Mutating a minibinder against cilia- and flagella-associated protein 70

The target was isoform 3 of cilia- and flagella-associated protein 70 from Tetrapoda, or possibly one domain of it.

Target sequence: MEQVPSAGRLVQITVTEGYDLKGFKGDTPVTFIRAEFNQVVLGDSAKITVSPEGSAKYNFTSSFEFNPEGGITSDDLAHKPVFLTVTEVLPKEKKQKEEKTLILGQAVVDLLPLLEVQS

Starting binder sequence: EISYLEIRRILRLNPDDEIIEVKERKKGFLRIEIIGRRYKLYPKYRVRVRRNGEEIEGNVFELQ

Computed backbone of the complex, before any changes:
């Protein structure tokens, strides 16, 4: 008896760069990207310092597989967005014992319309 | 216009967080690629929040 193939489809999400990202403390915040889908953290980017020109090259790829045989289905894609969170990491000051993190922004990306345009 | 409930969901605000201000449009963007196609996400809303006596800023990005 052959096992039914898992016909998973890979969804890749890459954050290549950010531009004109402003932090609370200055023009060159240290930032990273967290990608989440279906309440699962797909991954975190490296911490990248936003340049004085306002850009950060994350080149961060995360991915998940969906298929009717496994945990992520077509219905999940239709109803569950990807969250991309930009977080600033503040440097420790002499009075602080721990780094603070602050959310600079979050994107909610509906996948269904984007998947309909793939070739 | 985005509702406060939706803002709380997107930014994952704590129950005690207070939304101080919501303004449309902010400079900046994230360049992303999904399944081989490139997109820009622009901050549509700038949201200021009071958390534990501190003001914090969040941005809600939208696909253009």
């Amino acid at each position: 008896m052959e096992q039914v193939p898992s016909a998973g489809r890979l969804v890749q999400i890459t954050v290549t760069e950010g531009y004109d990202l402003k932090g609370f403390k200055g023009d060159t915040p240290v930032t990273f990207i967290r990608a989440e889908f279906n309440q699962v953290v797909l991954g975190d980017s490296a911490k990248i310092t936003v340049s004085p020109e306002g850009s950060a090259k994350y080149n961060f790829t995360s991915s998940f597989e969906f298929n009717p045989e496994g945990g992520i289905t077509s219905d999940d894609l239709a109803h569950k967005p990807v969250f991309l969170t930009v977080t600033e990491v503040l440097p420790k000051e002499k009075k602080q014992k721990e780094e603070k993190t602050l959310i600079l922004g979050q994107a909610v990306v509906d996948l269904l319309p984007l998947l309909e345009v793939q070739s | 216009e985005i509702s406060y409930l939706e803002i709380r969901r997107i930014l994952r605000l704590n129950p005690d967080d207070e939304i101080i201000e919501v303004k449309e449009r902010k400079k900046g963007f994230l360049r992303i690629e999904i399944i081989g196609r490139r997109y820009k996400l622009y901050p549509k809303y700038r949201v200021r929040v009071r958390r534990n006596g501190e003001e914090i800023e969040g941005n809600v990005f939208e696909l253009q």

All structures and binding effects described here were computed with a model, and none was measured.

The first candidate put two mutations, Leu30Gln and Glu57Arg, into the starting binder, which served as the initial reference. Binder Leu30 had rested against target Leu21 and Val86, while Glu57 only grazed target Phe24, Ile103 and Leu104. Here is what the pair did: it lowered predicted affinity sharply. The model could no longer place the binder reliably. A polar amide is a poor match for hydrophobic neighbors, but this candidate could not separate the two effects, and neither mutation was kept.

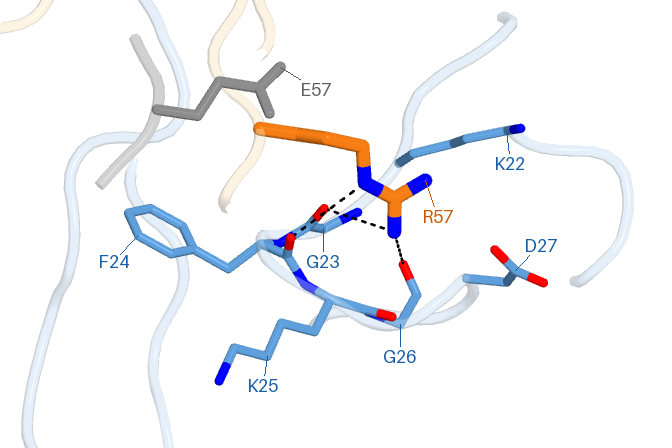
Glu57Arg near target Lys22 through Asp27, with the old side chain in gray, the new one in orange and target residues in blue. These views use one predicted model apiece and draw its polar contacts as dashes; the text counts only contacts that most of the models share.

Next came Arg31Gln. Binder Arg31 had formed backbone hydrogen bonds with target Thr16 and Glu17, and its side chain lay along Glu17 in a salt bridge. Think of this as a roughly neutral mutation for predicted binding. Glutamine preserved the backbone bonds and traded the salt bridge for a hydrogen bond to Thr16, which may have compensated. The reference stayed as it was.

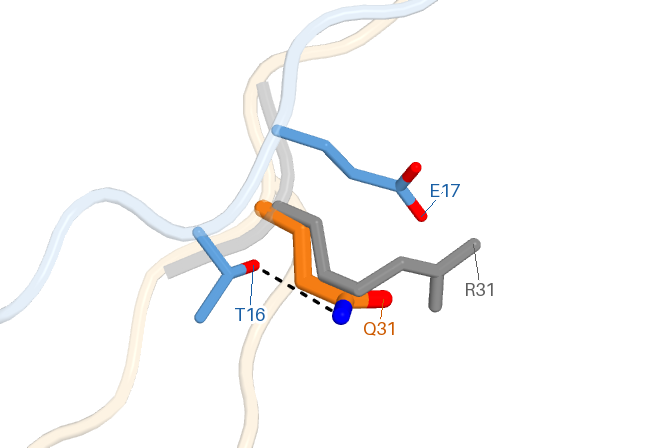
Arg31Gln beside target Thr16 and Glu17.

Leu30Gln was then paired with Leu41Gly. In the reference, binder Leu30 touched target Leu21 and Val86, and binder Leu41 leaned on target Val109. The combination appeared highly detrimental to modelled binding and was dropped. No dependable arrangement of the complex emerged. Both mutations removed hydrophobic side chains, and glycine can also loosen a strand, so either could have been responsible.

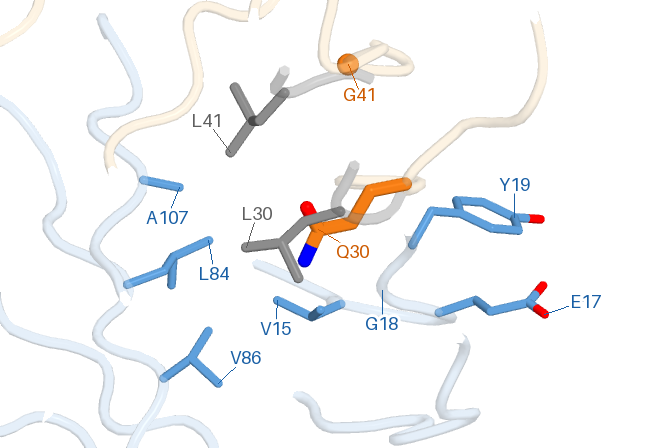
Leu30Gln and Leu41Gly among target residues including Val15, Tyr19, Leu84, Val86 and Ala107.

The binder was next changed by Phe29Leu. Its Phe29 had lain against target Tyr19, and the two residues were also hydrogen bonded through their backbones. What followed was an impairment of predicted binding, so phenylalanine stayed. The variant's position on the target was uncertain, but a plausible reading is that leucine, though hydrophobic, could not replace a flat ring against the tyrosine.

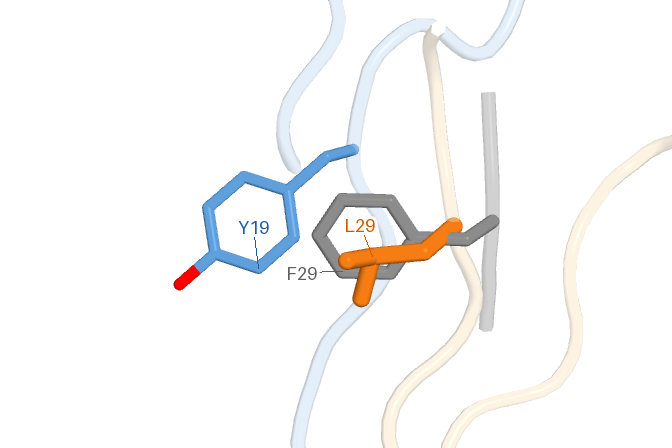
Phe29Leu next to target Tyr19.

Gly28Val altered the neighboring loop residue of the binder, which had only brushed target Tyr19 and Asp20. Computed affinity decreased relative to the reference, and the mutation was discarded. There was no trustworthy pose to inspect. Glycine can adopt backbone angles that are difficult for a branched residue like valine, and the loop may have needed that freedom.

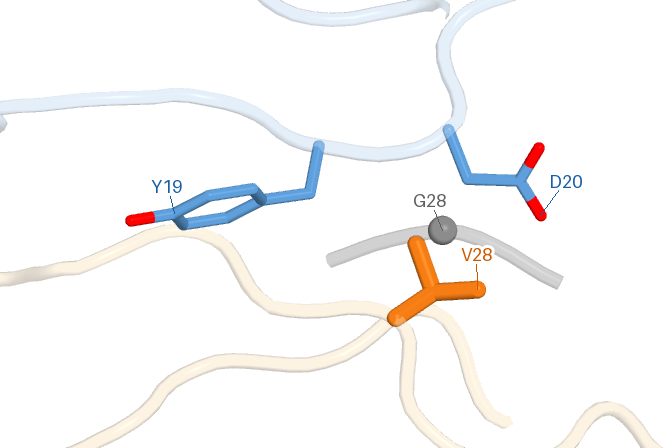
Gly28Val near target Tyr19 and Asp20.

Gly58Arg replaced a glycine in the binder's fourth strand that made only faint contact with target Ile103 and Leu104. This mutation raised predicted affinity greatly, and the candidate became the reference. Arginine lay against Ile103 and hydrogen bonded to its backbone. Elsewhere, binder Arg9 gained a salt bridge with target Asp110 and binder Ile10 reached target Ala107, while binder Leu30 lost touch with target Val86 and binder Ile35 lost its backbone bonding to target Gln12. The long side chain probably filled unused space along the target strand, and replacing glycine may also have steadied the binder's own strand.

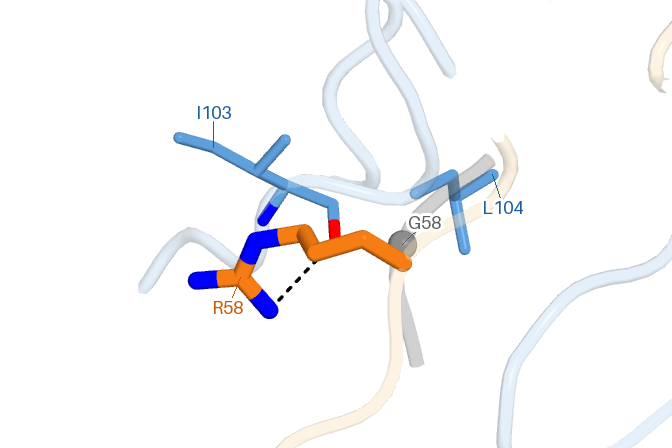
Gly58Arg alongside target Ile103 and Leu104.

The following candidate carried Ile35Leu, at a binder loop position that touched target Leu115. It was best thought of as neutral for expected binding and was not adopted. Leucine contacted both Leu114 and Leu115 in the target's helix. The two isomers seemed to suit this hydrophobic surface about equally, so an extra contact did not by itself mean a gain.

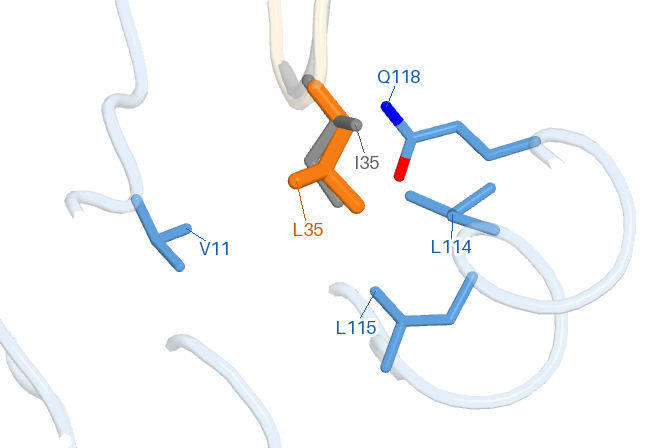
Ile35Leu with target Val11, Leu114, Leu115 and Gln118.

Phe29Glu swapped the binder ring that rested on target Tyr19 for an acidic side chain. It appeared detrimental to predicted binding and was rejected. Glutamate kept the backbone bonding and still touched Tyr19, and some contacts even formed elsewhere, such as binder Leu63 with target Leu114. The contacts alone therefore did not explain the decline. Together with Phe29Leu, the result suggested that an aromatic partner suited Tyr19 best.

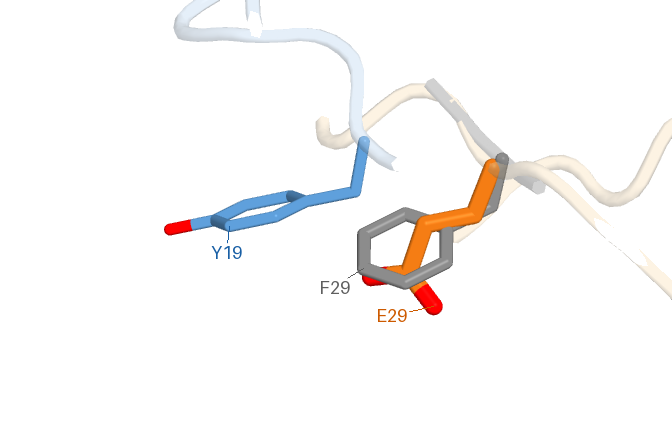
Phe29Glu next to target Tyr19.

The binder was then changed by Phe61Leu. Its Phe61 had touched target Leu21, Val86, Gly105, Gln106 and Ala107, and shared backbone hydrogen bonding with Gln106. A severe impairment of modelled binding followed, and the reference stood. The complex could not be predicted with confidence. The ring had spanned residues far apart in the target's sequence, and leucine was probably too small to do the same.

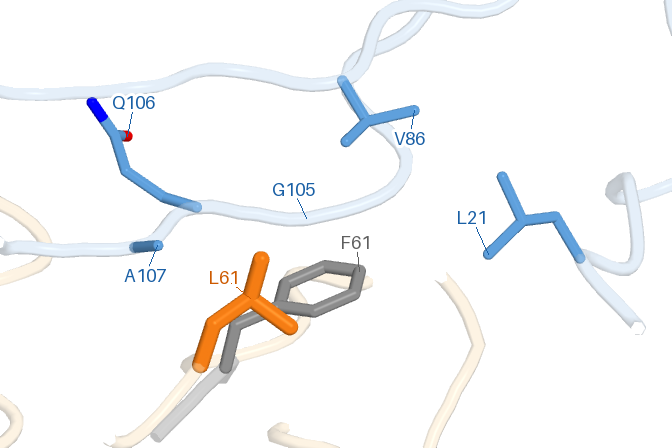
Phe61Leu laid onto the reference pose, with target Leu21, Val86, Gly105, Gln106 and Ala107.

Arg31Ile removed the binder arginine that paired with the charge of target Glu17 and bonded to the backbone of Thr16 and Glu17. Predicted affinity fell relative to the reference, so arginine was retained. Isoleucine maintained the backbone bonds and still lay against Glu17, but the salt bridge was gone. Unlike glutamine earlier, it could offer no side-chain hydrogen bond in exchange, which likely accounted for the difference.

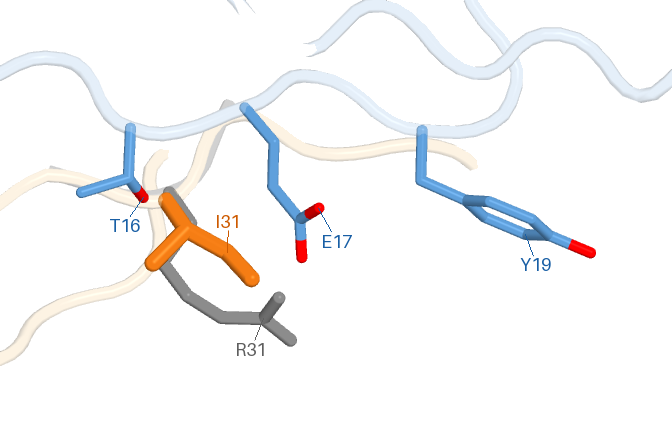
Arg31Ile beside target Thr16, Glu17 and Tyr19.

Arg31Gly took away the whole side chain at the same binder position, opposite target Thr16 and Glu17. It lowered computed affinity drastically and was set aside. The model found no convincing placement for the binder. Glycine presumably gave up both the polar interaction and the packing, while making the strand less inclined to stay extended.

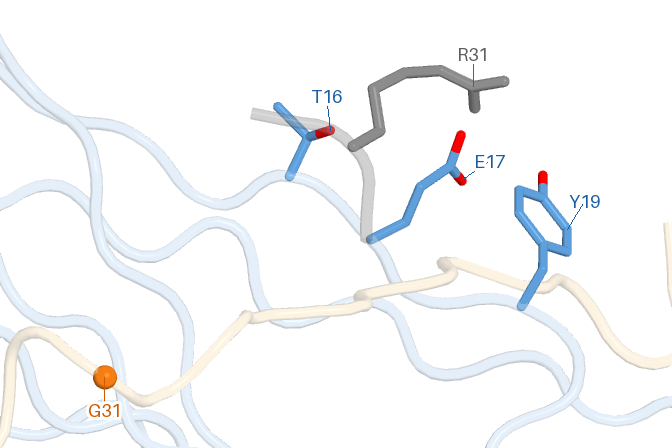
Arg31Gly laid onto the reference pose, with target Thr16, Glu17 and Tyr19.

Leu30Ile came next. In the current reference, binder Leu30 sat against target Ile33. The mutation proved an upgrade to predicted binding, and this candidate, which also carried Arg58, became the reference. Isoleucine contacted target Leu21 instead. It remained hydrophobic, and its branching near the backbone favors strands, so a better fit or a firmer strand could explain the gain.

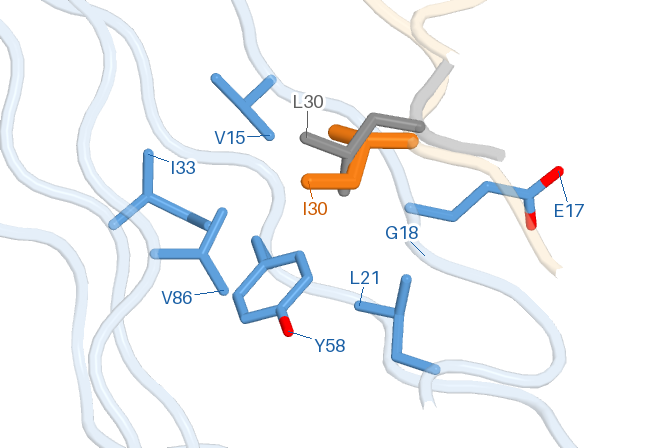
Leu30Ile among target residues including Val15, Leu21, Ile33 and Val86.

Ile30Gln then replaced that binder isoleucine, the partner of target Leu21, with an amide. It appeared strongly detrimental to expected binding and was not kept. As in both earlier candidates with Gln30, the binding pose was unreliable. This time the mutation stood alone, which supported the inference that the site needed a hydrophobic side chain. It also meant that Glu57Arg and Leu41Gly need not have caused the earlier losses.

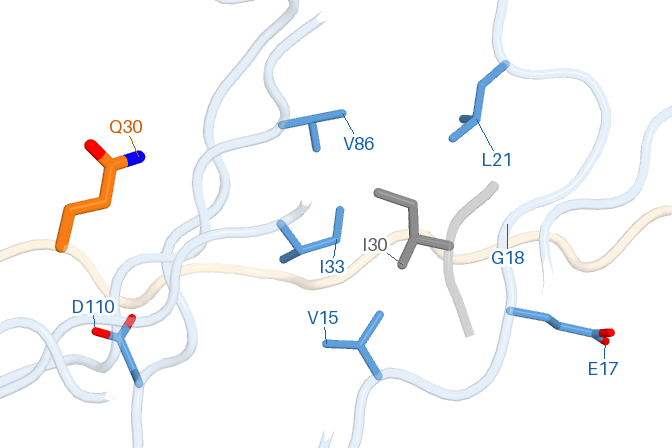
Ile30Gln laid onto the reference pose, with target residues including Val15, Leu21, Ile33 and Val86.

The binder was next changed by Ile10Glu and Glu33Asn together. Ile10, in its helix, had covered target Gln106, Ala107 and Val108, while its Glu33 bonded to target Thr14 through the backbone. What followed was a large impairment of predicted binding, and both were dropped. Asn33 kept the backbone bonding, but Glu10 made only glancing contact with Gln106 and Val108, and binder Arg9 lost its salt bridge to target Asp110. Placing a charge on a largely nonpolar patch was a plausible cause, though neither mutation was tested alone.

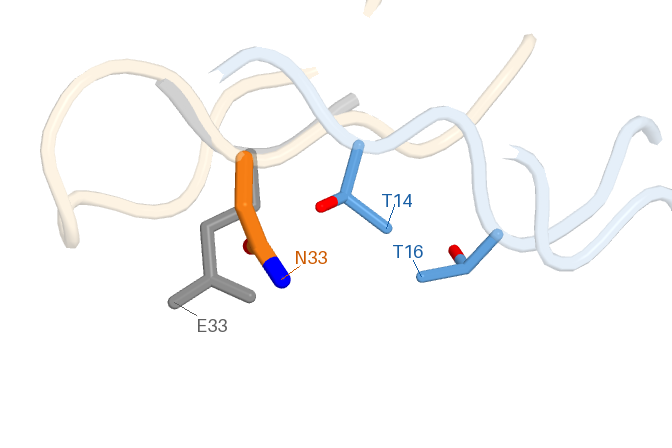
Glu33Asn beside target Thr14 and Thr16.

Another candidate combined Ile35Leu with Asn59Asp. Binder Ile35 now touched target Leu115 and Gln118. Binder Asn59 made backbone hydrogen bonds with target Leu104 and Gln106, plus a side-chain bond to the backbone of Leu104. Modelled affinity increased relative to the reference, and both mutations were carried forward. Leu35 rested on Leu114 and Leu115 and formed a hydrogen bond with Gln118, while Asp59 kept only the bonds between backbones. Binder Ile32 and Leu41 both gained contact with target Val109, and binder Ile34 lost contact with target Leu114. The interface may have settled into a better fit. Ile35Leu had been neutral in an earlier reference and Asn59Asp was never tried alone, so neither could be given the credit.

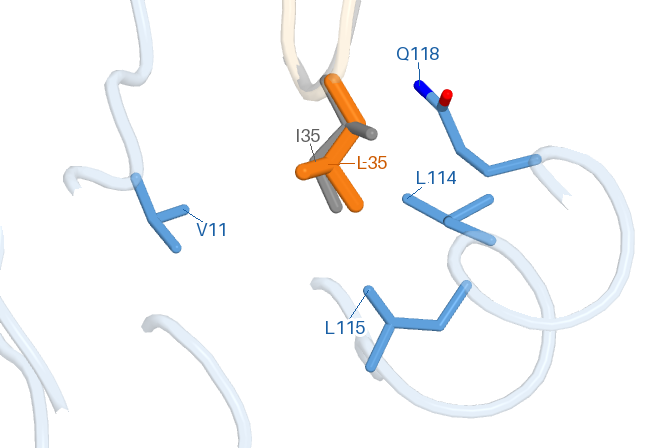
Ile35Leu with target Val11, Leu114, Leu115 and Gln118.

Glu57Met changed a binder residue that only skimmed target Ile103 and Leu104. It left predicted affinity essentially unchanged, and the reference stayed. Methionine made the same marginal contacts, probably because this position lay too far from the target for a more hydrophobic side chain to matter.

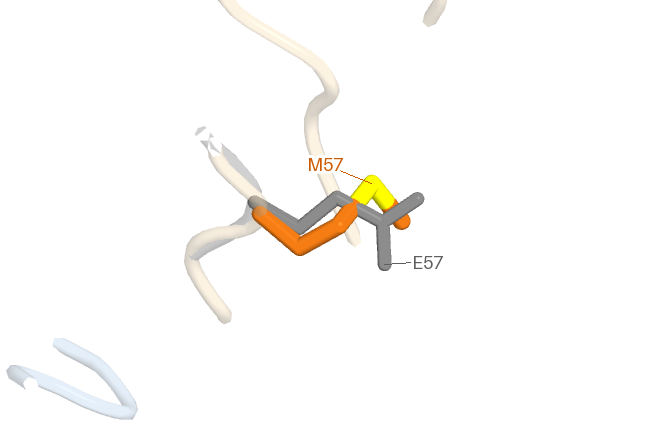
Glu57Met, with no target residue close enough to be drawn.

The best design overall carried Leu30Ile, Ile35Leu, Gly58Arg and Asn59Asp. It was predicted to bind far better than the starting binder, with a confidently modelled interface.

Final binder sequence: EISYLEIRRILRLNPDDEIIEVKERKKGFIRIEILGRRYKLYPKYRVRVRRNGEEIERDVFELQ

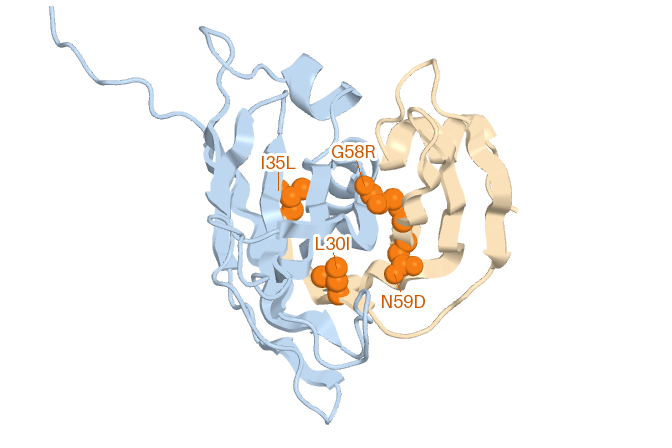
The whole final complex, with the target in pale blue, the binder in pale orange and the side chains that differ from the start as orange spheres.

For this target, the predictions favored a binder that paired backbone to backbone along two stretches: binder residues 29 to 33 with target Thr14 to Tyr19, and binder residues 59 and 61 with target Leu104 and Gln106. They favored aromatic rings at binder position 29, against target Tyr19, and at position 61, across target Leu21, Val86 and Gly105 to Ala107. Position 30 needed a hydrophobic side chain, with isoleucine the best of those tried. Position 31 suited a long polar residue, arginine or glutamine, facing target Glu17 and Thr16. Arginine at position 58, reaching target Ile103, gave the largest predicted gain.

Position 35 accepted leucine or isoleucine against the target's helix, and position 57 tolerated methionine in place of glutamate. Binder Ile10 and Leu41 also seemed worth preserving, although they were only mutated in pairs. The predictions argued against shrinking either aromatic residue, placing an acid at 29 or glutamine at 30, stripping the polar side chain from 31, and replacing the loop glycine at 28 with valine.